Substitutions in an antibody Fv against a single-stranded DNA-binding protein

The surface this Fv covers, on a single-stranded DNA-binding protein from Micrococcales, is a protruding loop of valines, glycines and glutamates, flanked by a short helix and by strands bearing phenylalanines and arginines. Every structure and binding outcome here is computed, and nothing has been measured.

Target: MTNGVTITVVGWAATDPREVVGEGVPFTSFRVASTPRRYDARAGAWQDGRTEWFTVKAFRDTAVNVAGSVRKGDPVVVHGRLRTEEWDTESGPRTGLVVDAGAVGHDLSRGTAVFTRRTHATAEAPADTGAVTS

Starting Fv: VH: EVQLVESGGGLVKPGGSLKLSCAASGFTFSEAWMSWVRQSPEKRLEWVAEVDLNGDYTYYPDTLTGRFTISRDNAKNTLYLEMTSLRSEDTAMYYCASVFDLRLYWGQGTLVTVSA VL: DIVMTQSPSSLAVSVGEKVTMSCRSSQSLPVPGRDLNALAWFQQKPGQSPKMLIYWAKKRASGVPDRFTGSGSGTDFTLTISSVQAEDLAVYYCKQLFGSYTFGGGTKLEIK

A model of the two together, with the target as the first chain:
């Protein structure tokens, strides 16, 4: 029985993912900003709420796929375990929100994406009958 | 100083079970991905299992799925490997490994011998 | 499973000589959108646990001497030791990081 917080964040990538690193487990991270919109009946218009910032950390195959797929400005959905991190700065300790991602995807309510399955079928020399489409 | 100390190895008959432990110290255990890697008497290396920071996701090679279970207890800074239905080909040195702060650390290993 | 094949299985050289050993994978190991390959090299000295030398095919791990160089892409990868030292006596393994990790069979380096 594991305590903890699971969260889903809808927002956009504020940075490119860092180059994949890690000596034994692939690792990447990127920043996500989430700015909820609220309807203001007095103004008859939607208004931005407070932007929340998250550091998204991804490991293993997710890290590799994120590093190859997500770019700054992309709309994303991130699902994973929420925790806090503390670090020292010149102005004192800071606390940030971290999501250890189990899943990362493009938010298709904001556009389209081309999905490419990562396959292991490249060892045989397949008959290539592909047409040139230019 | 990062230390990983495996224990629980020994001699067991085919079909038997063992539970290995790896005691970790010198780093924040809950911030490390943990794994088991084994080395056969023929010196072949094989990844056995891996677990994320909180024990939410576990990973195994297809050949070992169903027989081995990795788990962790972050309150005790301990990694476990539960092995069941042991076979002679499971005879190996079992290493605990940790990825902390982007660096890979290995324990010294614990020997498991499966013999009639 | 991705099969990793190393050659030669063993070799012997004198101190100061250049050594090259190879690792072939049964499929390519690309990091999509990056010029990186999901391959690592490990060194295991007698009586010790393995130690990472190279990751992502060409990146040197912390504390690893400059004489160790990783290269290659696609399915063919190479570890080079530019000037072998006595302490380099070890078995060298490649490992793919592309999913269900697999190791090569090792290359044993002996010093004459």
């Amino acid at each position: 029985m594991t305590n903890g917080v699971t969260i889903t964040v809808v927002g956009w990538a504020a940075t490119d993912p860092r180059e994949v690193v890690g000596e034994g487990v692939p690792f990447t991270s990127f920043r996500v900003a989430s700015t909820p919109r609220r309807y203001d009946a007095r103004a008859g218009a939607w208004q931005d709420g407070r932007t929340e910032w998250f550091t998204v950390k991804a490991f293993r195959d997710t890290a590799v796929n994120v590093a190859g797929s997500v770019r700054k400005g992309d709309p994303v959905v991130v699902h994973g375990r929420l925790r806090t991190e503390e670090w020292d700065t010149e102005s004192g300790p800071r606390t940030g929100l971290v999501v250890d991602a189990g899943a990362v995807g493009h938010d298709l309510s904001r556009g389209t994406a081309v999905f490419t399955r990562r396959t292991h079928a490249t060892a045989e020399a397949p008959a290539d009958t592909g047409a040139v489409t230019s | 100083e990062v230390q990983l100390v495996e224990s629980g190895g020994g001699l067991v008959k085919p079909g038997g079970s063992l539970k290995l432990s790896c005691a970790a110290s010198g780093f924040t255990f809950s911030e490390a991905w943990m794994s088991w890697v084994r080395q056969s008497p023929e010196k072949r290396l094989e990844w056995v299992a891996e677990v994320d920071l909180n024990g939410d996701y576990t990973y195994y090679p297809d050949t070992l799925t169903g027989r081995f279970t990795i788990s962790r207890d972050n309150a005790k800074n301990t990694l476990y490997l539960e092995m069941t239905s042991l076979r002679s080909e499971d005879t190996a040195m079992y290493y605990c490994a940790s990825v902390f702060d982007l660096r890979l650390y290995w324990g010294q290993g614990t020997l498991v011998t499966v013999s009639a | 499973d991705i099969v990793m094949t190393q050659s030669p299985s063993s070799l012997a050289v004198s101190v100061g000589e250049k050594v090259t050993m190879s690792c072939r994978s049964s499929q390519s190991l690309p990091v999509p959108g990056r010029d990186l390959n999901a391959l690592a090299w490990f060194q295991q000295k007698p009586g010790q646990s393995p130690k990472m030398l190279i990751y992502w095919a060409k990146k040197r791990a912390s504390g690893v001497p400059d004489r160790f160089t990783g290269s290659g892409s696609g399915t063919d990868f190479t570890l080079t030791i530019s000037s072998v030292q006595a302490e380099d006596l070890a078995v060298y393994y490649c490992k793919q990081l592309f999913g269900s990790y697999t190791f090569g069979g090792g290359t044993k380096l002996e010093i004459k």

Numbering is sequential along each chain. Binder residues are marked heavy or light, and all others belong to the target. At the outset, heavy CDR-H3 lies along the loop from V21 to V25, heavy W33 rests against V25, F59 and R60, and heavy E50 and heavy D56 form salt bridges with R60 and R81. Each step modifies the reference, the best design so far.

1. The variant with heavy N54Q, light A38L and light F98H is predicted to gain affinity over the starting Fv. In CDR-L1, light L38 reaches V64 on the helix, whereas alanine had no steady contact. In CDR-L3, light H98 keeps the phenylalanine's contact with R118 and adds a hydrogen bond. Heavy Q54 lies against R81 as the asparagine did. Either new contact could be helping, and all three substitutions enter the reference.

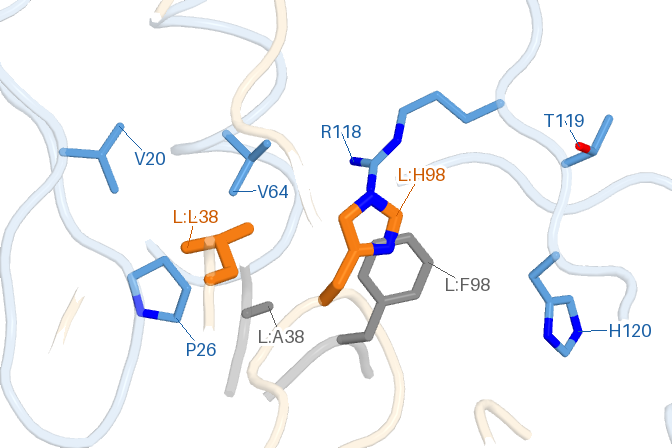
Light F98H and light A38L are shown near target V64 and R118, with old side chains gray, new ones orange and target residues blue. Each close-up shows one of several predicted models, with close polar atoms joined by dashes; only those that persist from model to model count as bonds in the text.

2. With heavy E31H, W33L and V99R, computed binding is judged far worse than the reference's. The variant has no reliable placement, so only the old contacts guide us. Leucine may cover V25, F59 and R60 less well than the broad ring of heavy W33. Arginine also brings bulk where heavy V99 met G24 and V25, and histidine removes a like charge near E85.

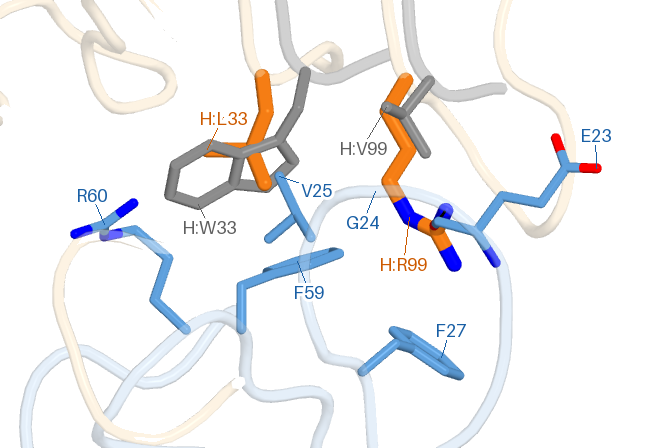
Heavy V99R and W33L are shown with target E23, G24, V25, F27, F59 and R60.

3. Swap in heavy Y59N and L102I with light Q27R and L38T, and the Fv is expected to bind more weakly. Its position is uncertain. In the reference, heavy Y59 lies against R60, light L38 against V64, and heavy L102 against V21, G22 and F27, while light Q27 is peripheral. Shortening two of these side chains and rebranching another plausibly loosens the fit.

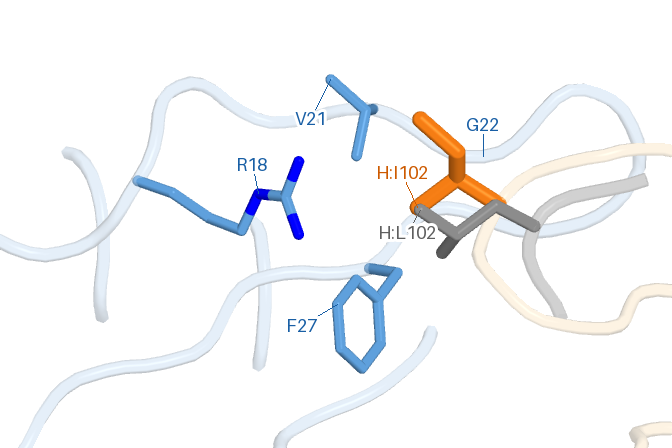
Heavy L102I is shown with target R18, V21, G22 and F27.

4. Heavy L53R, Y59F and L104I are predicted to lose a great deal of affinity, and the model settles on no dependable arrangement. Heavy L53 only grazed F59, R83 and D100, but arginine there might be repelled by R83. The other changes remove a hydroxyl near R60 and put a β-branched residue where the backbone of heavy L104 bonded to E23.

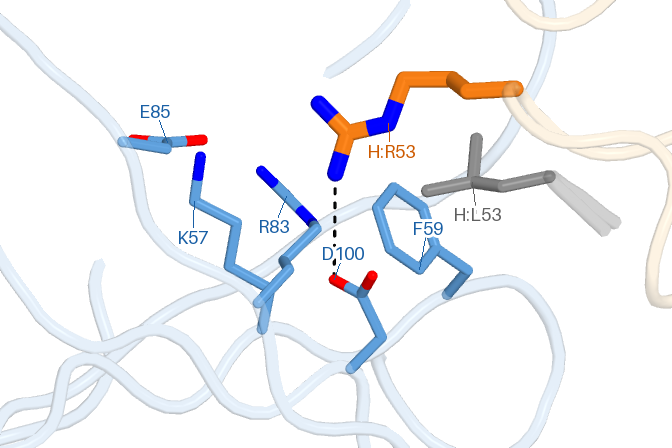
Heavy L53R is shown with target K57, F59, R83, E85 and D100.

5. Combining heavy L53R and R103N with light V31L and Y55L is judged far worse in prediction, again without a trustworthy complex. Heavy R103 and light Y55 both lay against E23, and light V31 against V64. The repeated heavy R53 is suspect, though shrinking two neighbours of E23 could also explain the loss.

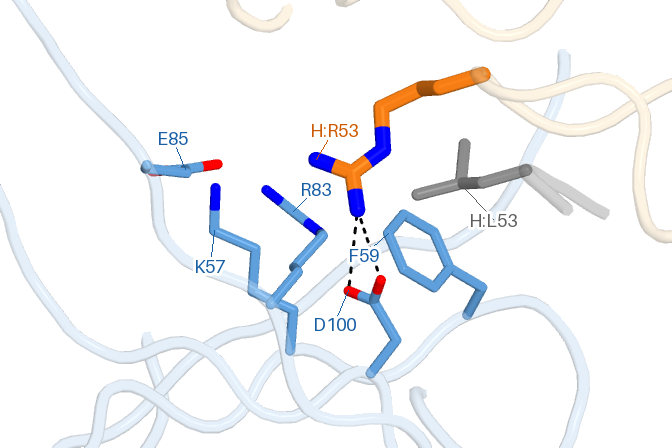
Heavy L53R is shown among target K57, F59, R83, E85 and D100.

6. Introduce heavy E50D and V99R with light V31F and R34K, and the modelled Fv ends up a stronger binder. Where valine merely touched the loop, heavy R99 donates hydrogen bonds to the backbone of E23 and V25 and reaches F27 and F59. Heavy D50 keeps the R60 bridge, light F31 extends from V64 to A67, and light K34 gives up the arginine's bond to P17 along with its like-charge approach to R71. The Fv shifts, pairing heavy D101 with K57 but losing the backbone bonds from heavy L102 and L104 to E23. All four are carried forward, and heavy R99, also present in step 2, is evidently tolerable in this company.

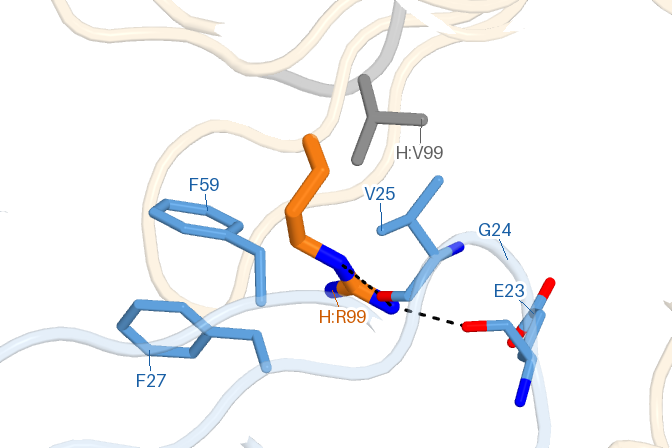
Heavy V99R is shown with target E23, G24, V25, F27 and F59.

7. Reverting with heavy Q54N, heavy R99V and light F31V is predicted to leave affinity about the same. The Fv moves again: heavy V99 lies on E23 through V25, light V31 meets V20, and heavy N54 stays on R81. The K57 bridge goes, but heavy L102 recovers V21 and G22. These look like two comparable ways to hold the loop, so heavy R99 cannot simply take credit for step 6. The reference stays.

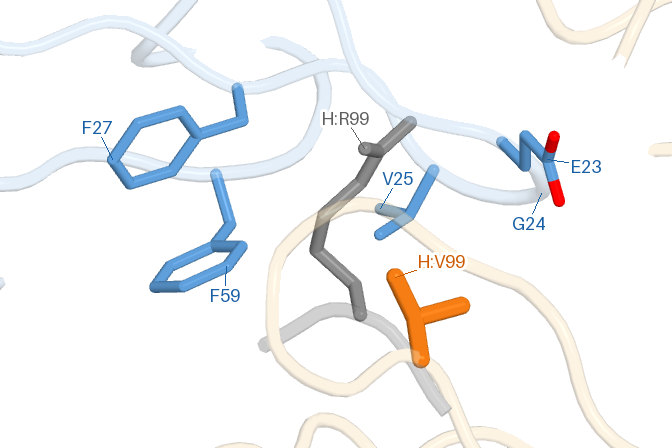
Heavy R99V is shown with target E23, G24, V25, F27 and F59.

8. For heavy S35P, L53I and Y59N, computed binding comes out far worse. Heavy I53 trades F59 for R83 while keeping D100, and heavy N59 still touches R60. Heavy P35 loses the serine's faint contact with V25, and proline may distort the strand that supports heavy W33. CDR-H3 loosens too, with heavy R99 leaving F59 and heavy D101 leaving F27 and K57.

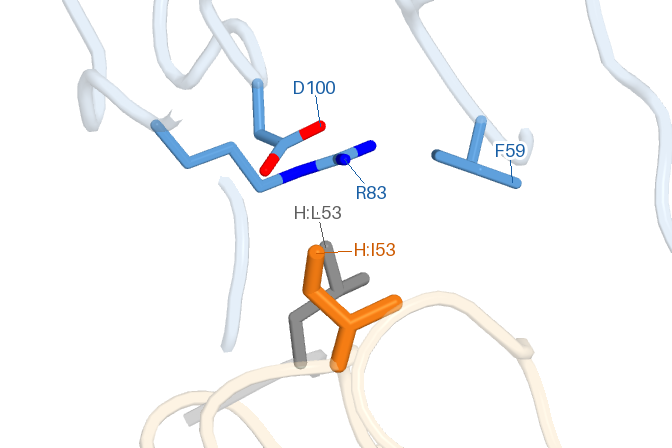
Heavy L53I is shown with target F59, R83 and D100.

9. Put in heavy L102S with light F31Q and G99H, and the Fv is expected to be much weaker. Heavy S102 exchanges contact with F27 for a hydrogen bond to R18. Light Q31 bonds to the V64 backbone instead of covering V64 and A67, light position 99 stays marginal, and light W56 comes away from V20 and G22. The new hydrogen bonds apparently do not repay the lost nonpolar contact.

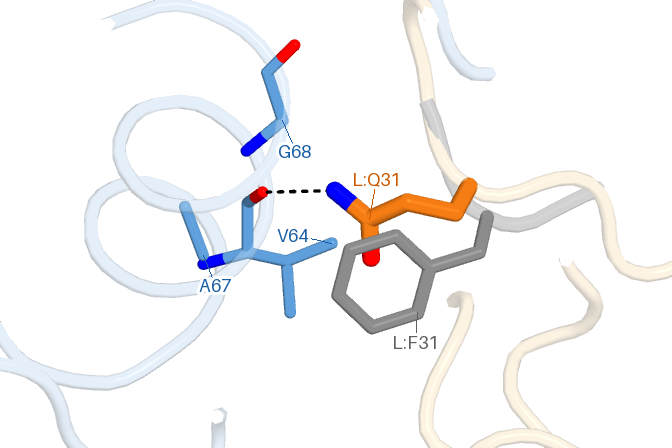
Light F31Q is shown with target V64, A67 and G68.

10. The variant with heavy D101V and L102W plus light K95Q and L97Q is predicted to lose affinity heavily, and cannot be placed with confidence. Valine cannot replace the K57 salt bridge, and tryptophan may crowd F27. Glutamine makes light position 97 polar where leucine met G22 and P26, while light K95 had only brushed the loop.

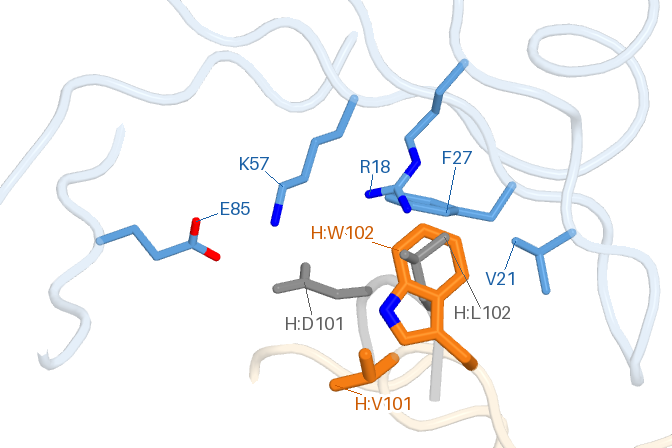
Heavy L102W and D101V are shown with target R18, V21, F27, K57 and E85.

11. Heavy D50Q, Y59D and D101L with light L97S are judged far worse by computation, with no convincing binding geometry. The acidic partners of both R60 and K57 disappear, as do the ring against R60 and the leucine against G22 and P26. Any of these losses could matter.

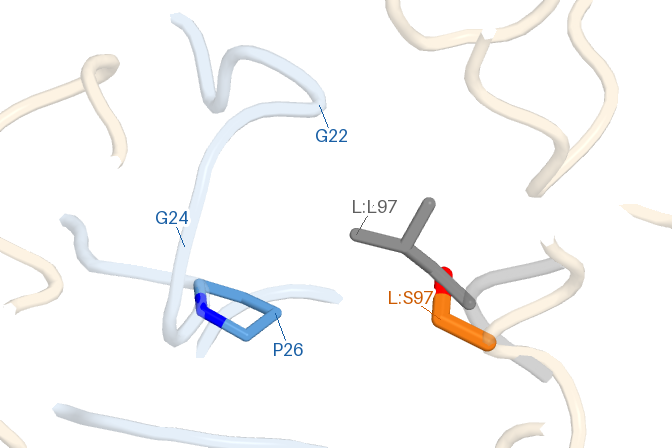
Light L97S is shown with target G22, G24 and P26, the variant laid onto the earlier design's pose.

12. Swap in heavy Y59D and R99F with light L38Y and Y101V, and the predicted result is a far weaker binder. Both tyrosines that flanked R60 are gone: light V101 hardly reaches it, and heavy D59 sits near the like-charged D61. Heavy F99 contacts G22, V25, F27 and F59 but cannot bond to the loop backbone, and light Y38 adds P26. The Fv shifts and loses the K57 bridge, so the new rings seem poor compensation.

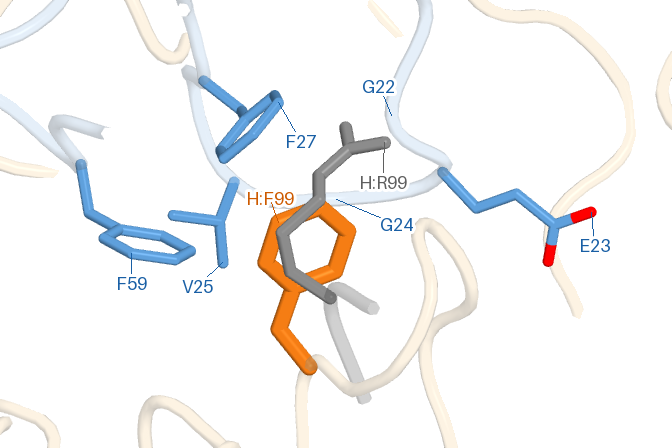
Heavy R99F is shown with target G22, E23, G24, V25, F27 and F59.

13. Heavy E31S and L53W with light G33V and K34R are expected to roughly match the reference, which is retained. Heavy W53 adds R81 to F59 and D100, while heavy S31 sheds both a bridge to R83 and a like charge near E85. Light R34 bonds to the G68 backbone but approaches R71, and light V33 stays marginal. The Fv shifts and heavy D56 loses its R81 bridge, so gains and losses may cancel.

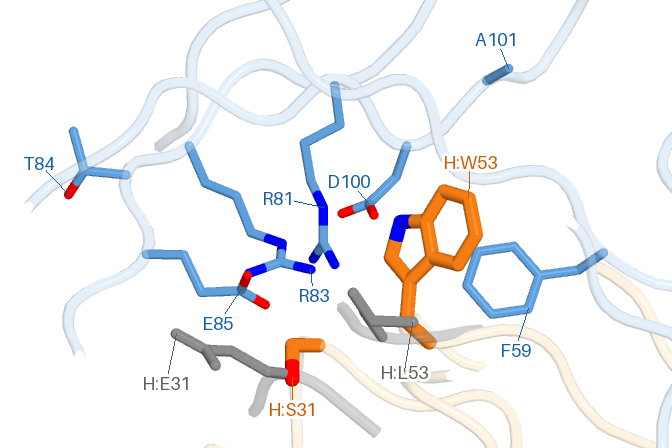
Heavy L53W and E31S are shown with target F59, R81, R83, E85 and D100.

14. With light A40V, Y55R and Y101Q, modelled binding is judged about equivalent, and the reference is unchanged. Light R55 forms a salt bridge with E19 where tyrosine made a hydrogen bond and touched V21. Light V40 loses G22, and light Q101 only skims P26 and R60. The bridge might offset these losses, and the light Y101 ring appears dispensable here.

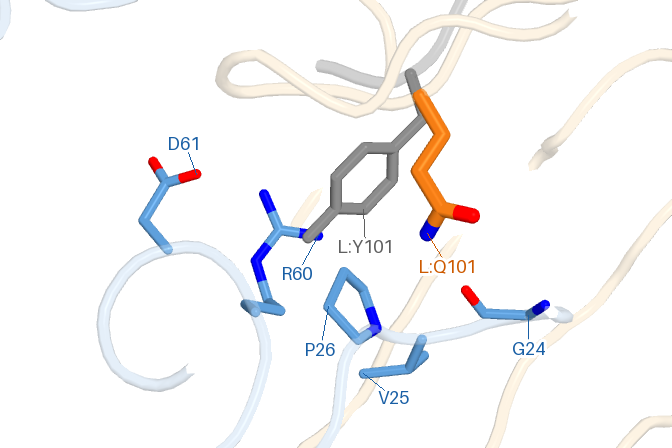
Light Y101Q is shown with target G24, V25, P26, R60 and D61.

15. Substitute heavy L104Y with light F31Y and L97F, and the Fv is predicted to bind more strongly. Light Y31 keeps A67 and, with a hydroxyl available, bonds to E19 and the V20 backbone. Light F97 spreads along V20, V21 and G22, while heavy Y104 retains E23 and G24. Light K34 now bridges to E19, though light Y55 loses its bond there and light L38 leaves V64. A closer grip on the loop is the likely explanation, and all three are kept.

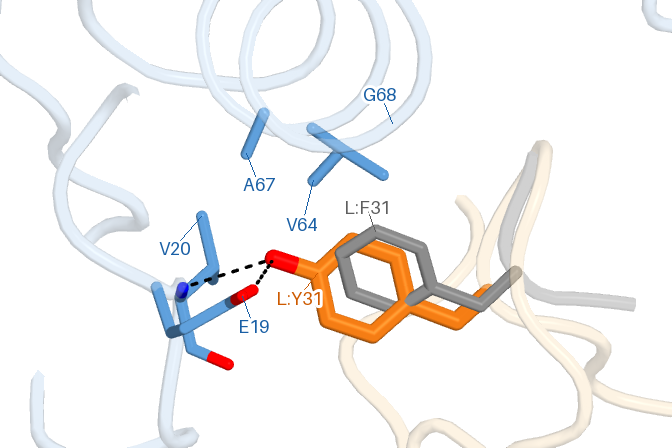
Light F31Y is shown with target E19, V20, V64, A67 and G68.

The best design is that of step 15, confidently placed and predicted to bind far better than the start. It carries heavy E50D, N54Q, V99R and L104Y, and light V31Y, R34K, A38L, L97F and F98H.

Final Fv: VH: EVQLVESGGGLVKPGGSLKLSCAASGFTFSEAWMSWVRQSPEKRLEWVADVDLQGDYTYYPDTLTGRFTISRDNAKNTLYLEMTSLRSEDTAMYYCASRFDLRYYWGQGTLVTVSA VL: DIVMTQSPSSLAVSVGEKVTMSCRSSQSLPYPGKDLNLLAWFQQKPGQSPKMLIYWAKKRASGVPDRFTGSGSGTDFTLTISSVQAEDLAVYYCKQFHGSYTFGGGTKLEIK

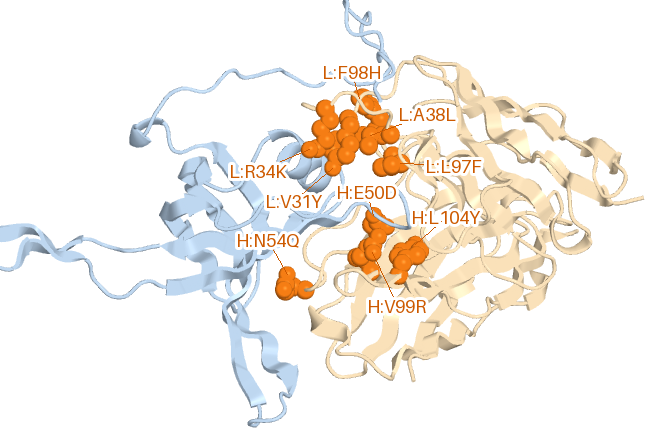
The final complex is shown with the target pale blue, the binder pale orange and side chains that differ from the start as orange spheres.

Since substitutions always came in groups, individual preferences remain inferences. The predictions favor enclosing the loop from E19 to P26 with aromatics at light 31, 56 and 97 and heavy 104, with hydrogen-bond donors for E19 and the loop backbone. Heavy R99 supplies such bonds, although valine served in another arrangement. They favor heavy W33 and L102 against the hydrophobic V25, F27 and F59, acids at heavy 50, 56 and 101 opposite R60, R81 and K57, and a hydrogen-bonding side chain such as light H98 at R118.

Every variant replacing heavy Y59, D101 or L102 fared worse in prediction, as did those with arginine at heavy 53, proline at heavy 35 or a polar residue at light 97. Those are the changes to avoid, above all trading close nonpolar contact on the loop and its neighbouring phenylalanines for small polar groups.